# Mutating a nanobody against a gamma-butyrobetaine hydroxylase-like domain

The target is a gamma-butyrobetaine hydroxylase-like N-terminal domain-containing protein from Gammaproteobacteria.

Target sequence: MDAPSALRNSRSETVLRLEWADGERQALSHARLRGACPCAQCKAARLRGVIATVDPDVRLERIALQGYGVQLVFSDGHERGIYPWDYLRELGGTP

Starting nanobody (VHH): DVQLQASGGGSVQAGGSLRLSCVASQNILDTYPVGWYRQVPGSQRERVALIYKNLIIDAGSVEGRFTISRDNAKNSIYLQMNNLKPEDSAVYYCRAERYRAYWGQGTQVTVSS

Backbone model:
Amino acid sequence: MDAPSALRNSRSETVLRLEWADGERQALSHARLRGACPCAQCKAARLRGVIATVDPDVRLERIALQGYGVQLVFSDGHERGIYPWDYLRELGGTP
Amino acid sequence: DVQLQASGGGSVQAGGSLRLSCVASQNILDTYPVGWYRQVPGSQRERVALIYKNLIIDAGSVEGRFTISRDNAKNSIYLQMNNLKPEDSAVYYCRAERYRAYWGQGTQVTVSS
């Protein structure tokens, strides 16, 4: 999956905007990104049915490139999730 | 090694614009991650924009007001800063990462209310 052409974070709106090479644009709330974290810890918690309510005020603070996607660092200290490009595109579309 | 020279800082009123420039001594800006960082005294440096190949990443703190661009023919990257606010006052640095991080000397941006 090819990388997007832009990742534009907004603190005030608490969204991450993505622009893809084919012109598609998506906006993902920081809370939705946090709730969809694909790390092993978050997946295990969802499987156990012990899913903590995602803080609606959680913020995406830092984005680190990982080649096939990005690591997202959140205001609650959670930084374990690496989001592949295709996963991000799927999240920005309708499930 | 790589030398980076940042320029274009200055004083501007809130709501104004500035364009920062950073020129590299070698042709590396289209191959490696390059970006702009800022620092106020007593704080760690904050990345405000990054460009790597065809991908641009903007920091949430700048709310889309800053645009990074690259001119490979001039071995330069730029930061167009619009709708400047007093909290944007800082020393701005360009950075390139090749085998290690290379930092330019800073350029001061001062935004008065």
């Amino acid at each position: 999956m090819d990388a997007p052409s832009a990742l534009r974070n907004s603190r005030s709106e608490t969204v991450l905007r993505l622009e893809w090479a084919d012109g598609e644009r998506q906006a993902l709330s920081h809370a939705r990104l946090r709730g969809a974290c694909p790390c092993a810890q978050c997946k295990a918690a969802r499987l156990r049915g012990v899913i903590a309510t995602v803080d609606p005020d959680v913020r995406l603070e830092r984005i680190a490139l990982q080649g096939y996607g990005v690591q997202l660092v959140f205001s609650d200290g959670h930084e374990r999730g690496i989001y592949p490009w295709d996963y991000l595109r799927e999240l920005g579309g309708t499930p | 090694d790589v030398q980076l020279q940042a320029s274009g800082g200055g004083s501007v009123q809130a709501g104004g614009s500035l364009r920062l420039s950073c020129v590299a001594s070698q042709n590396i800006l289209d191959t490696y991650p390059v970006g702009w960082y800022r620092q106020v005294p007593g704080s760690q440096r904050e990345r405000v924009a990054l460009i790597y190949k065809n991908l641009i990443i903007d920091a949430g703190s700048v709310e889309g007001r800053f645009t990074i661009s690259r001119d490979n023919a001039k071995n330069s990257i730029y930061l167009q800063m619009n709708n400047l606010k007093p909290e944007d006052s800082a020393v701005y640095y360009c950075r390139a990462e090749r085998y290690r991080a290379y930092w330019g000397q800073g350029t001061q941006v001062t935004v008065s209310s």

The site on the target comprises the strand from Ser5 to Ser10, its flanking loop residues Pro4, Arg11 and Ser12, the strand residues Ile63 and Leu65, and Trp85 in a helix.

The binder's CDR2 pairs with that first strand: Ile56 and Asp58 make backbone-to-backbone hydrogen bonds with target Ser5, Leu7 and Asn9. Around them, binder Leu50, Tyr52, Leu55 and Ile57 cover nonpolar side chains, while framework residues Arg47 and Glu63 add hydrogen bonds. Numbering is sequential along each chain and follows no antibody scheme.

Every structure and effect described here is computed by a prediction model, not measured.

## I56P+Y99G

The predicted effect of I56P+Y99G on binding is strongly unfavorable, so the starting design remains the running best. Binder Ile56 pairs with target Ser5 and Leu7, whereas Tyr99 in CDR3 has no stable contact. The mutant cannot be placed reliably on the target. Proline lacks a backbone NH and plausibly breaks the pairing, although its effect is not isolated.

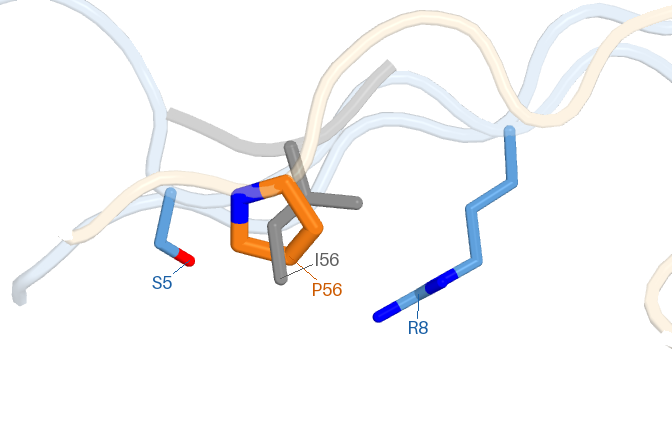
I56P overlaid on the earlier pose near target Ser5 and Arg8, with the old side chain gray, the new one orange and target residues blue. Here and below, any dashes link polar atoms that lie close in one sampled model; the text follows the consensus of the predictions, so the two can differ.

## A59N

The A59N mutant is a stronger predicted binder than the running best and replaces it. Ala59 in CDR2 only grazes target Asn9, while asparagine gains a backbone hydrogen bond to it, which may secure the end of the paired strand. The gain comes even though binder Asp58 loses its salt bridge to target Arg8 and binder Glu63 loses some packing.

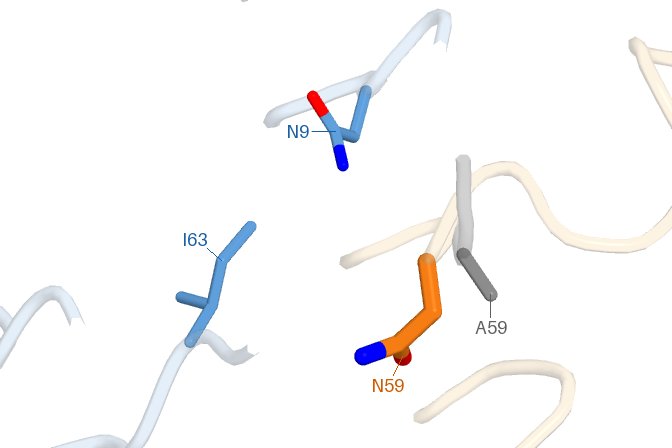
A59N beside target Asn9 and Ile63.

## D58S+N59Q

With D58S+N59Q, the binder likely ranks far below the running best. Ser58 keeps the backbone pairing but no longer rests against target Arg8, and Gln59 loses the hydrogen bond to target Asn9. Binder Glu63 also loses a bond to target Ser12. New contacts, including a backbone bond from binder Gly60 to target Asn9, apparently do not compensate.

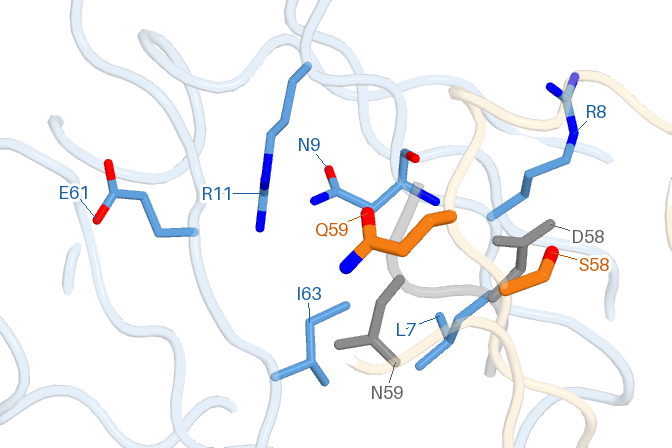
D58S+N59Q with target Leu7, Arg8, Asn9 and Arg11.

## N54S+N59L

The computed effect of N54S+N59L is unfavorable. Binder position 54, in CDR2, stays at the fringe of the interface. Leu59 keeps the backbone bond to target Asn9 and adds packing against target Ile63. Elsewhere, binder Glu46 gains a salt bridge to target Arg11, but binder Leu50 comes away from target Leu65. That loss may outweigh the gains.

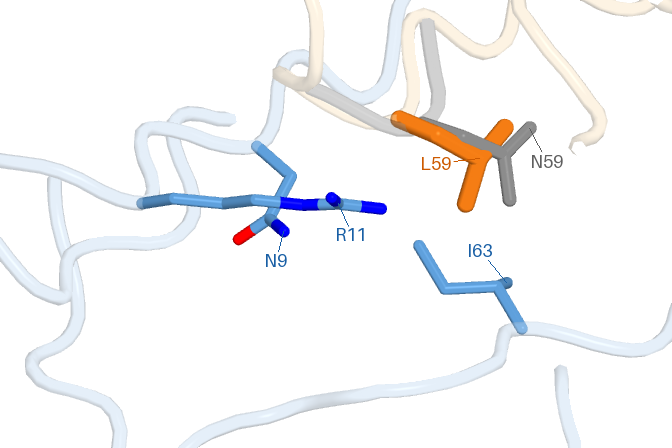
N59L among target Asn9, Arg11 and Ile63.

## L50A+D58S

The L50A+D58S mutant is predicted to bind far more weakly than the running best. Binder Leu50 normally meets target Leu65, and Asp58 lies against target Arg8. With both shortened, no dependable complex emerges, perhaps because two supports for the strand disappear together.

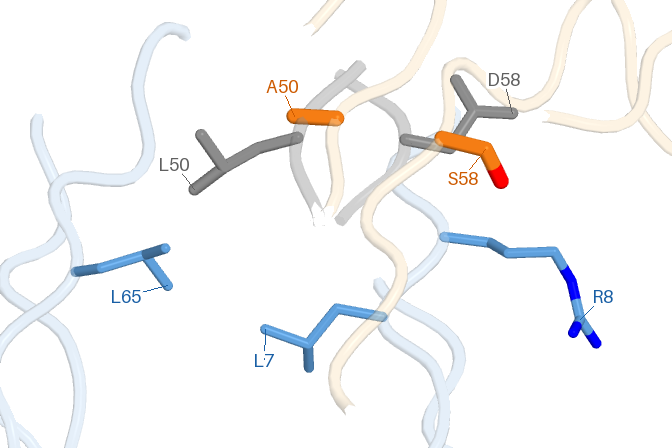
L50A+D58S with target Leu7, Arg8 and Leu65.

## N54F+I56Y

With N54F+I56Y, the binder is expected to fall far below the running best. Asn54 only brushes target Pro4 and Ser5, while Ile56 belongs to the paired strand. The mutant's placement is uncertain. Beta-branched isoleucine suits a strand, and two aromatic rings may fit poorly here, but neither mutation can be blamed alone.

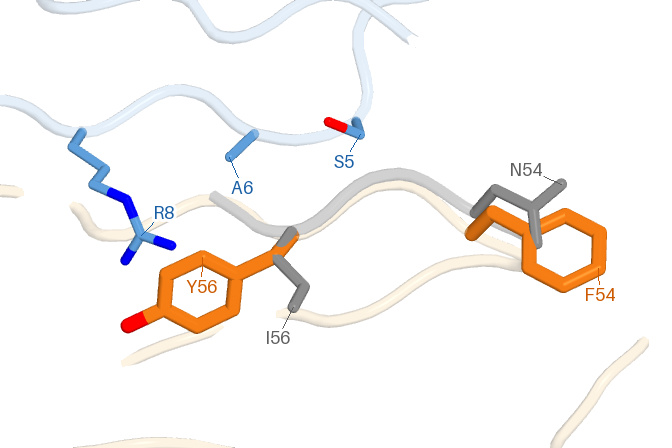
N54F+I56Y near target Ser5, Ala6 and Arg8.

## L55I+D58E

The modelled effect of L55I+D58E is strongly unfavorable, although both mutations are conservative. Binder Leu55 sits against target Pro4, Ala6 and Trp85; isoleucine keeps Trp85 but trades the others for target Ala3 and Leu65. Glu58 retains the pairing and forms a salt bridge with target Arg8. However, binder Leu50 loses its packing and Asn59 its hydrogen bond, suggesting that exact shape matters along this strand.

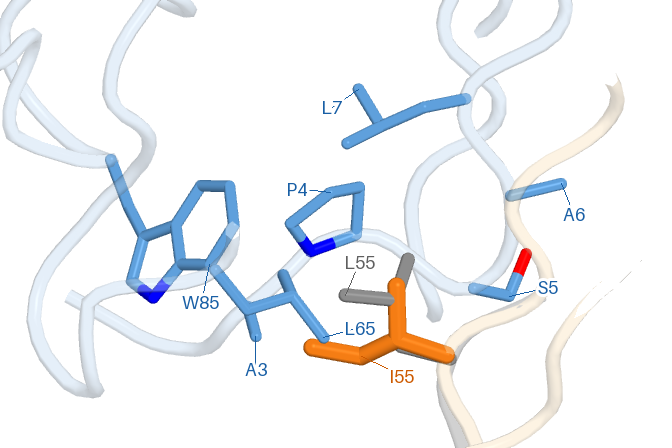
L55I with target Ala3, Pro4, Ala6, Leu65 and Trp85.

## L50V+D58N

The L50V+D58N mutant is a much weaker predicted binder than the running best and has no well-defined position on the target. Valine has less reach toward target Leu65, and asparagine removes the negative charge beside target Arg8. Either could contribute.

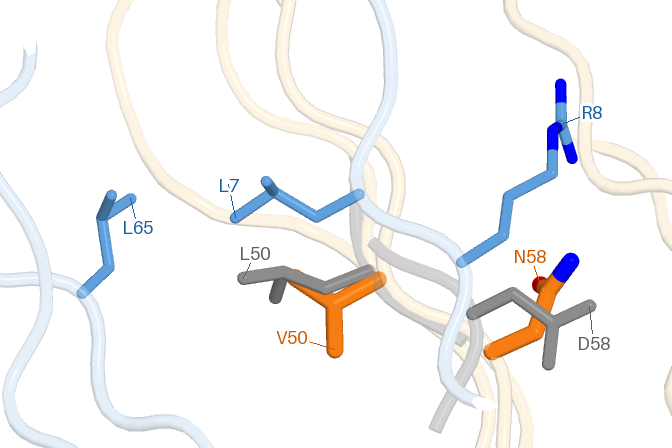
L50V+D58N overlaid on the earlier pose, with target Leu7, Arg8 and Leu65.

## L55N+D58A

With L55N+D58A, the binder likely ranks far below the running best. Asparagine brings a polar amide to the nonpolar patch of target Pro4, Ala6 and Trp85, and alanine removes most of the side chain that meets target Arg8. Both are plausible costs, but the complex is too uncertain to show new contacts.

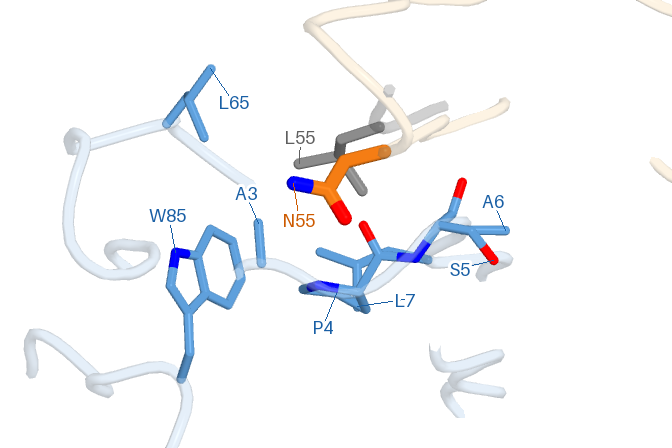
L55N overlaid on the earlier pose, near target Pro4, Ala6 and Trp85.

## L55A

The predicted effect of L55A alone is strongly unfavorable, and no reliable binding mode remains. This mutant isolates the importance of binder Leu55. A methyl group is presumably too small to span target Pro4, Ala6 and Trp85 as leucine does.

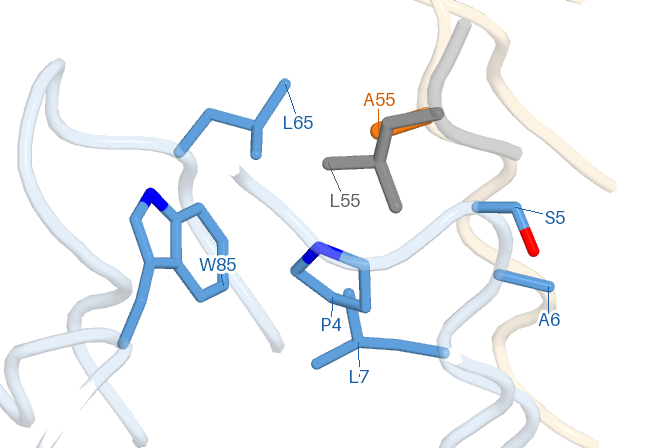
L55A facing target Pro4, Ala6 and Trp85.

## E97D+Y99S

The E97D+Y99S mutant is predicted to bind more strongly than the running best, and both mutations are carried forward with A59N. Neither CDR3 position touches the target consistently, before or after, so the contacts do not explain the gain.

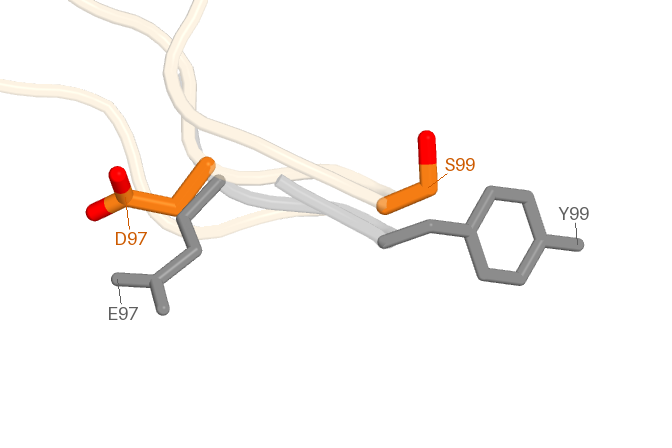
E97D+Y99S, with no target residue close enough to draw.

## L55E+I56T

With L55E+I56T, the binder is expected to rank far below the new running best, and it finds no convincing placement. Threonine can in principle keep the backbone bonds to target Ser5 and Leu7. Glutamate, however, puts a charge where leucine covers target Pro4, Ala6 and Trp85. That seems the likelier cost, though the pair does not separate them.

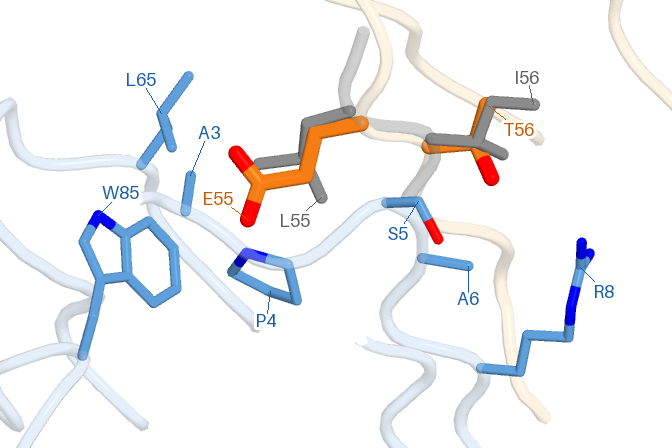
L55E+I56T overlaid on the earlier pose, with target Pro4, Ser5, Ala6 and Trp85.

## Y52F+N59D

The computed effect of Y52F+N59D is favorable, and this mutant becomes the running best. Phe52 covers target Leu65 as tyrosine does, so the hydroxyl appears dispensable. Asp59 keeps the backbone hydrogen bond to target Asn9 and adds one to target Arg11, which also gains a salt bridge with binder Glu46. Negative charge plausibly suits this arginine, but the gain belongs to the pair.

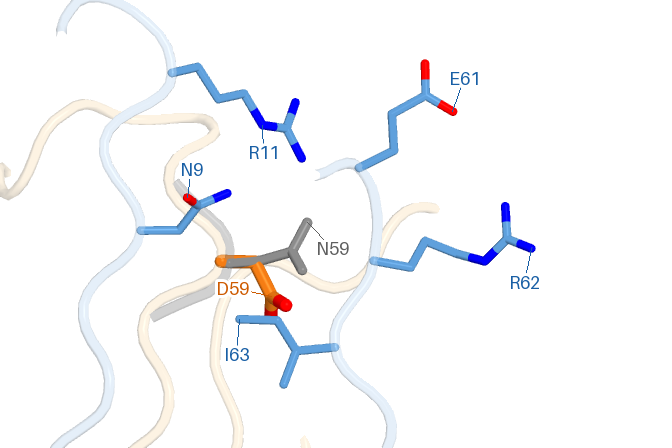
N59D with target Asn9, Arg11 and Arg62.

## L50Y

The L50Y mutant is a far weaker predicted binder than the running best. Both leucine and tyrosine contact target Leu65, so the contacts alone give no explanation. The larger, more rigid ring may fit the space less well.

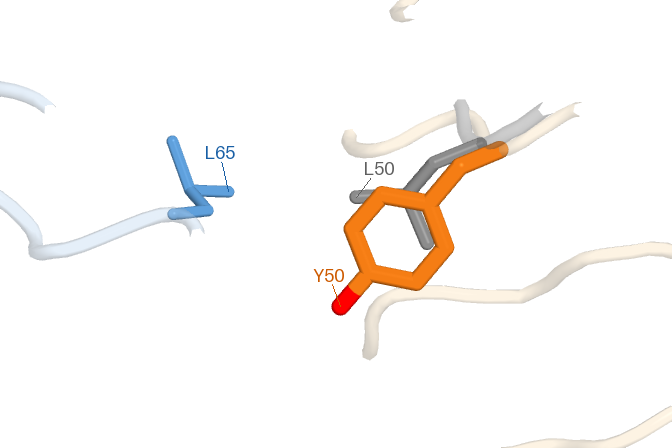
L50Y beside target Leu65.

## N54I

With N54I, the binder likely ranks alongside the running best, and the mutation is not kept. Isoleucine settles against target Ser5, where asparagine only skims Pro4 and Ser5. Extra packing at this edge seems to add little.

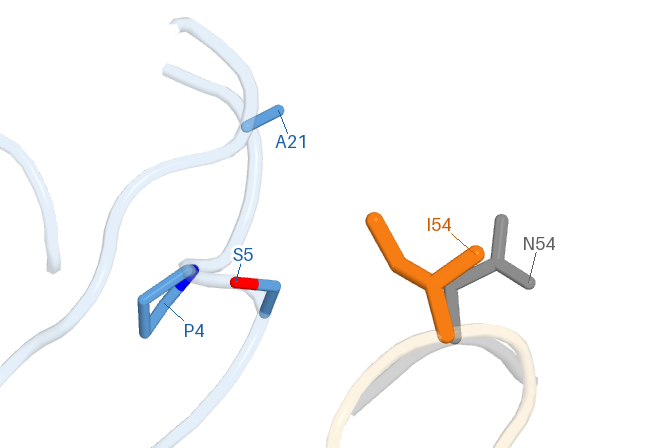
N54I near target Pro4, Ser5 and Ala21.

## P33N+D59N

The modelled effect of P33N+D59N is strongly unfavorable. Pro33 in CDR1 lies against target Leu65, which asparagine hardly reaches. Asn59 keeps the bond to target Asn9 but loses that to Arg11, and the salt bridge from binder Glu46 also disappears. Both the nonpolar and the polar losses may contribute.

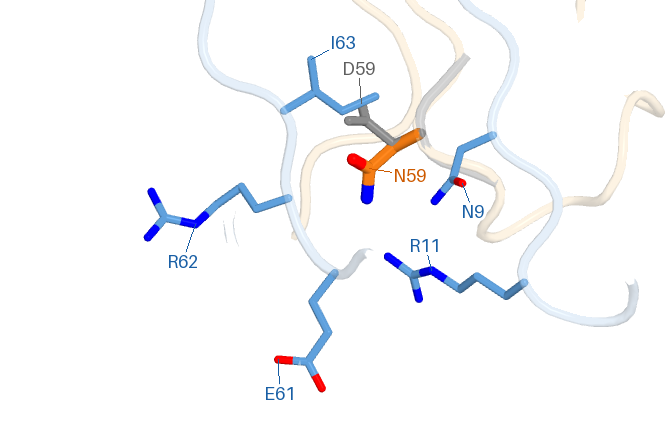
D59N with target Asn9, Arg11 and Arg62.

## The resulting design

The best design overall is Y52F+A59D+E97D+Y99S relative to the start. It is predicted to bind far better than the starting nanobody, and its interface is modelled with confidence.

Final sequence: DVQLQASGGGSVQAGGSLRLSCVASQNILDTYPVGWYRQVPGSQRERVALIFKNLIIDDGSVEGRFTISRDNAKNSIYLQMNNLKPEDSAVYYCRADRSRAYWGQGTQVTVSS

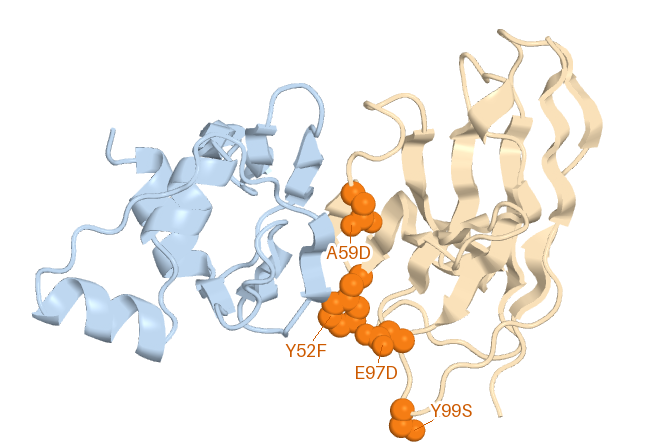
The whole final complex, with the target pale blue, the binder pale orange and side chains that differ from the start as orange spheres.

## What this target wants from a binder

The predictions favor a CDR2 strand whose backbone at positions 56 and 58 pairs with target Ser5, Leu7 and Asn9, supported by well-fitted nonpolar side chains. Binder Leu55 covers target Pro4, Ala6, Leu65 and Trp85, and binder Ile57 meets target Leu7 and Ile63. Binder Pro33, Leu50 and Phe52 gather around target Leu65.

At the polar end, they favor acidic binder residues: Asp58 beside target Arg8, Asp59 and Glu46 at target Arg11, and Glu63 at target Ser12. Binder Arg47 adds a bond to the backbone of target Ile63. The CDR3 pair Asp97 and Ser99 is also favored, without steady contact.

The clearest things to avoid are alanine at binder position 55 and tyrosine at 50, each very costly alone in the predictions. Every mutant replacing Pro33, Ile56 or Asp58 also fares badly, though always with a second mutation, so these residues are safest kept, together with the leucines at 50 and 55.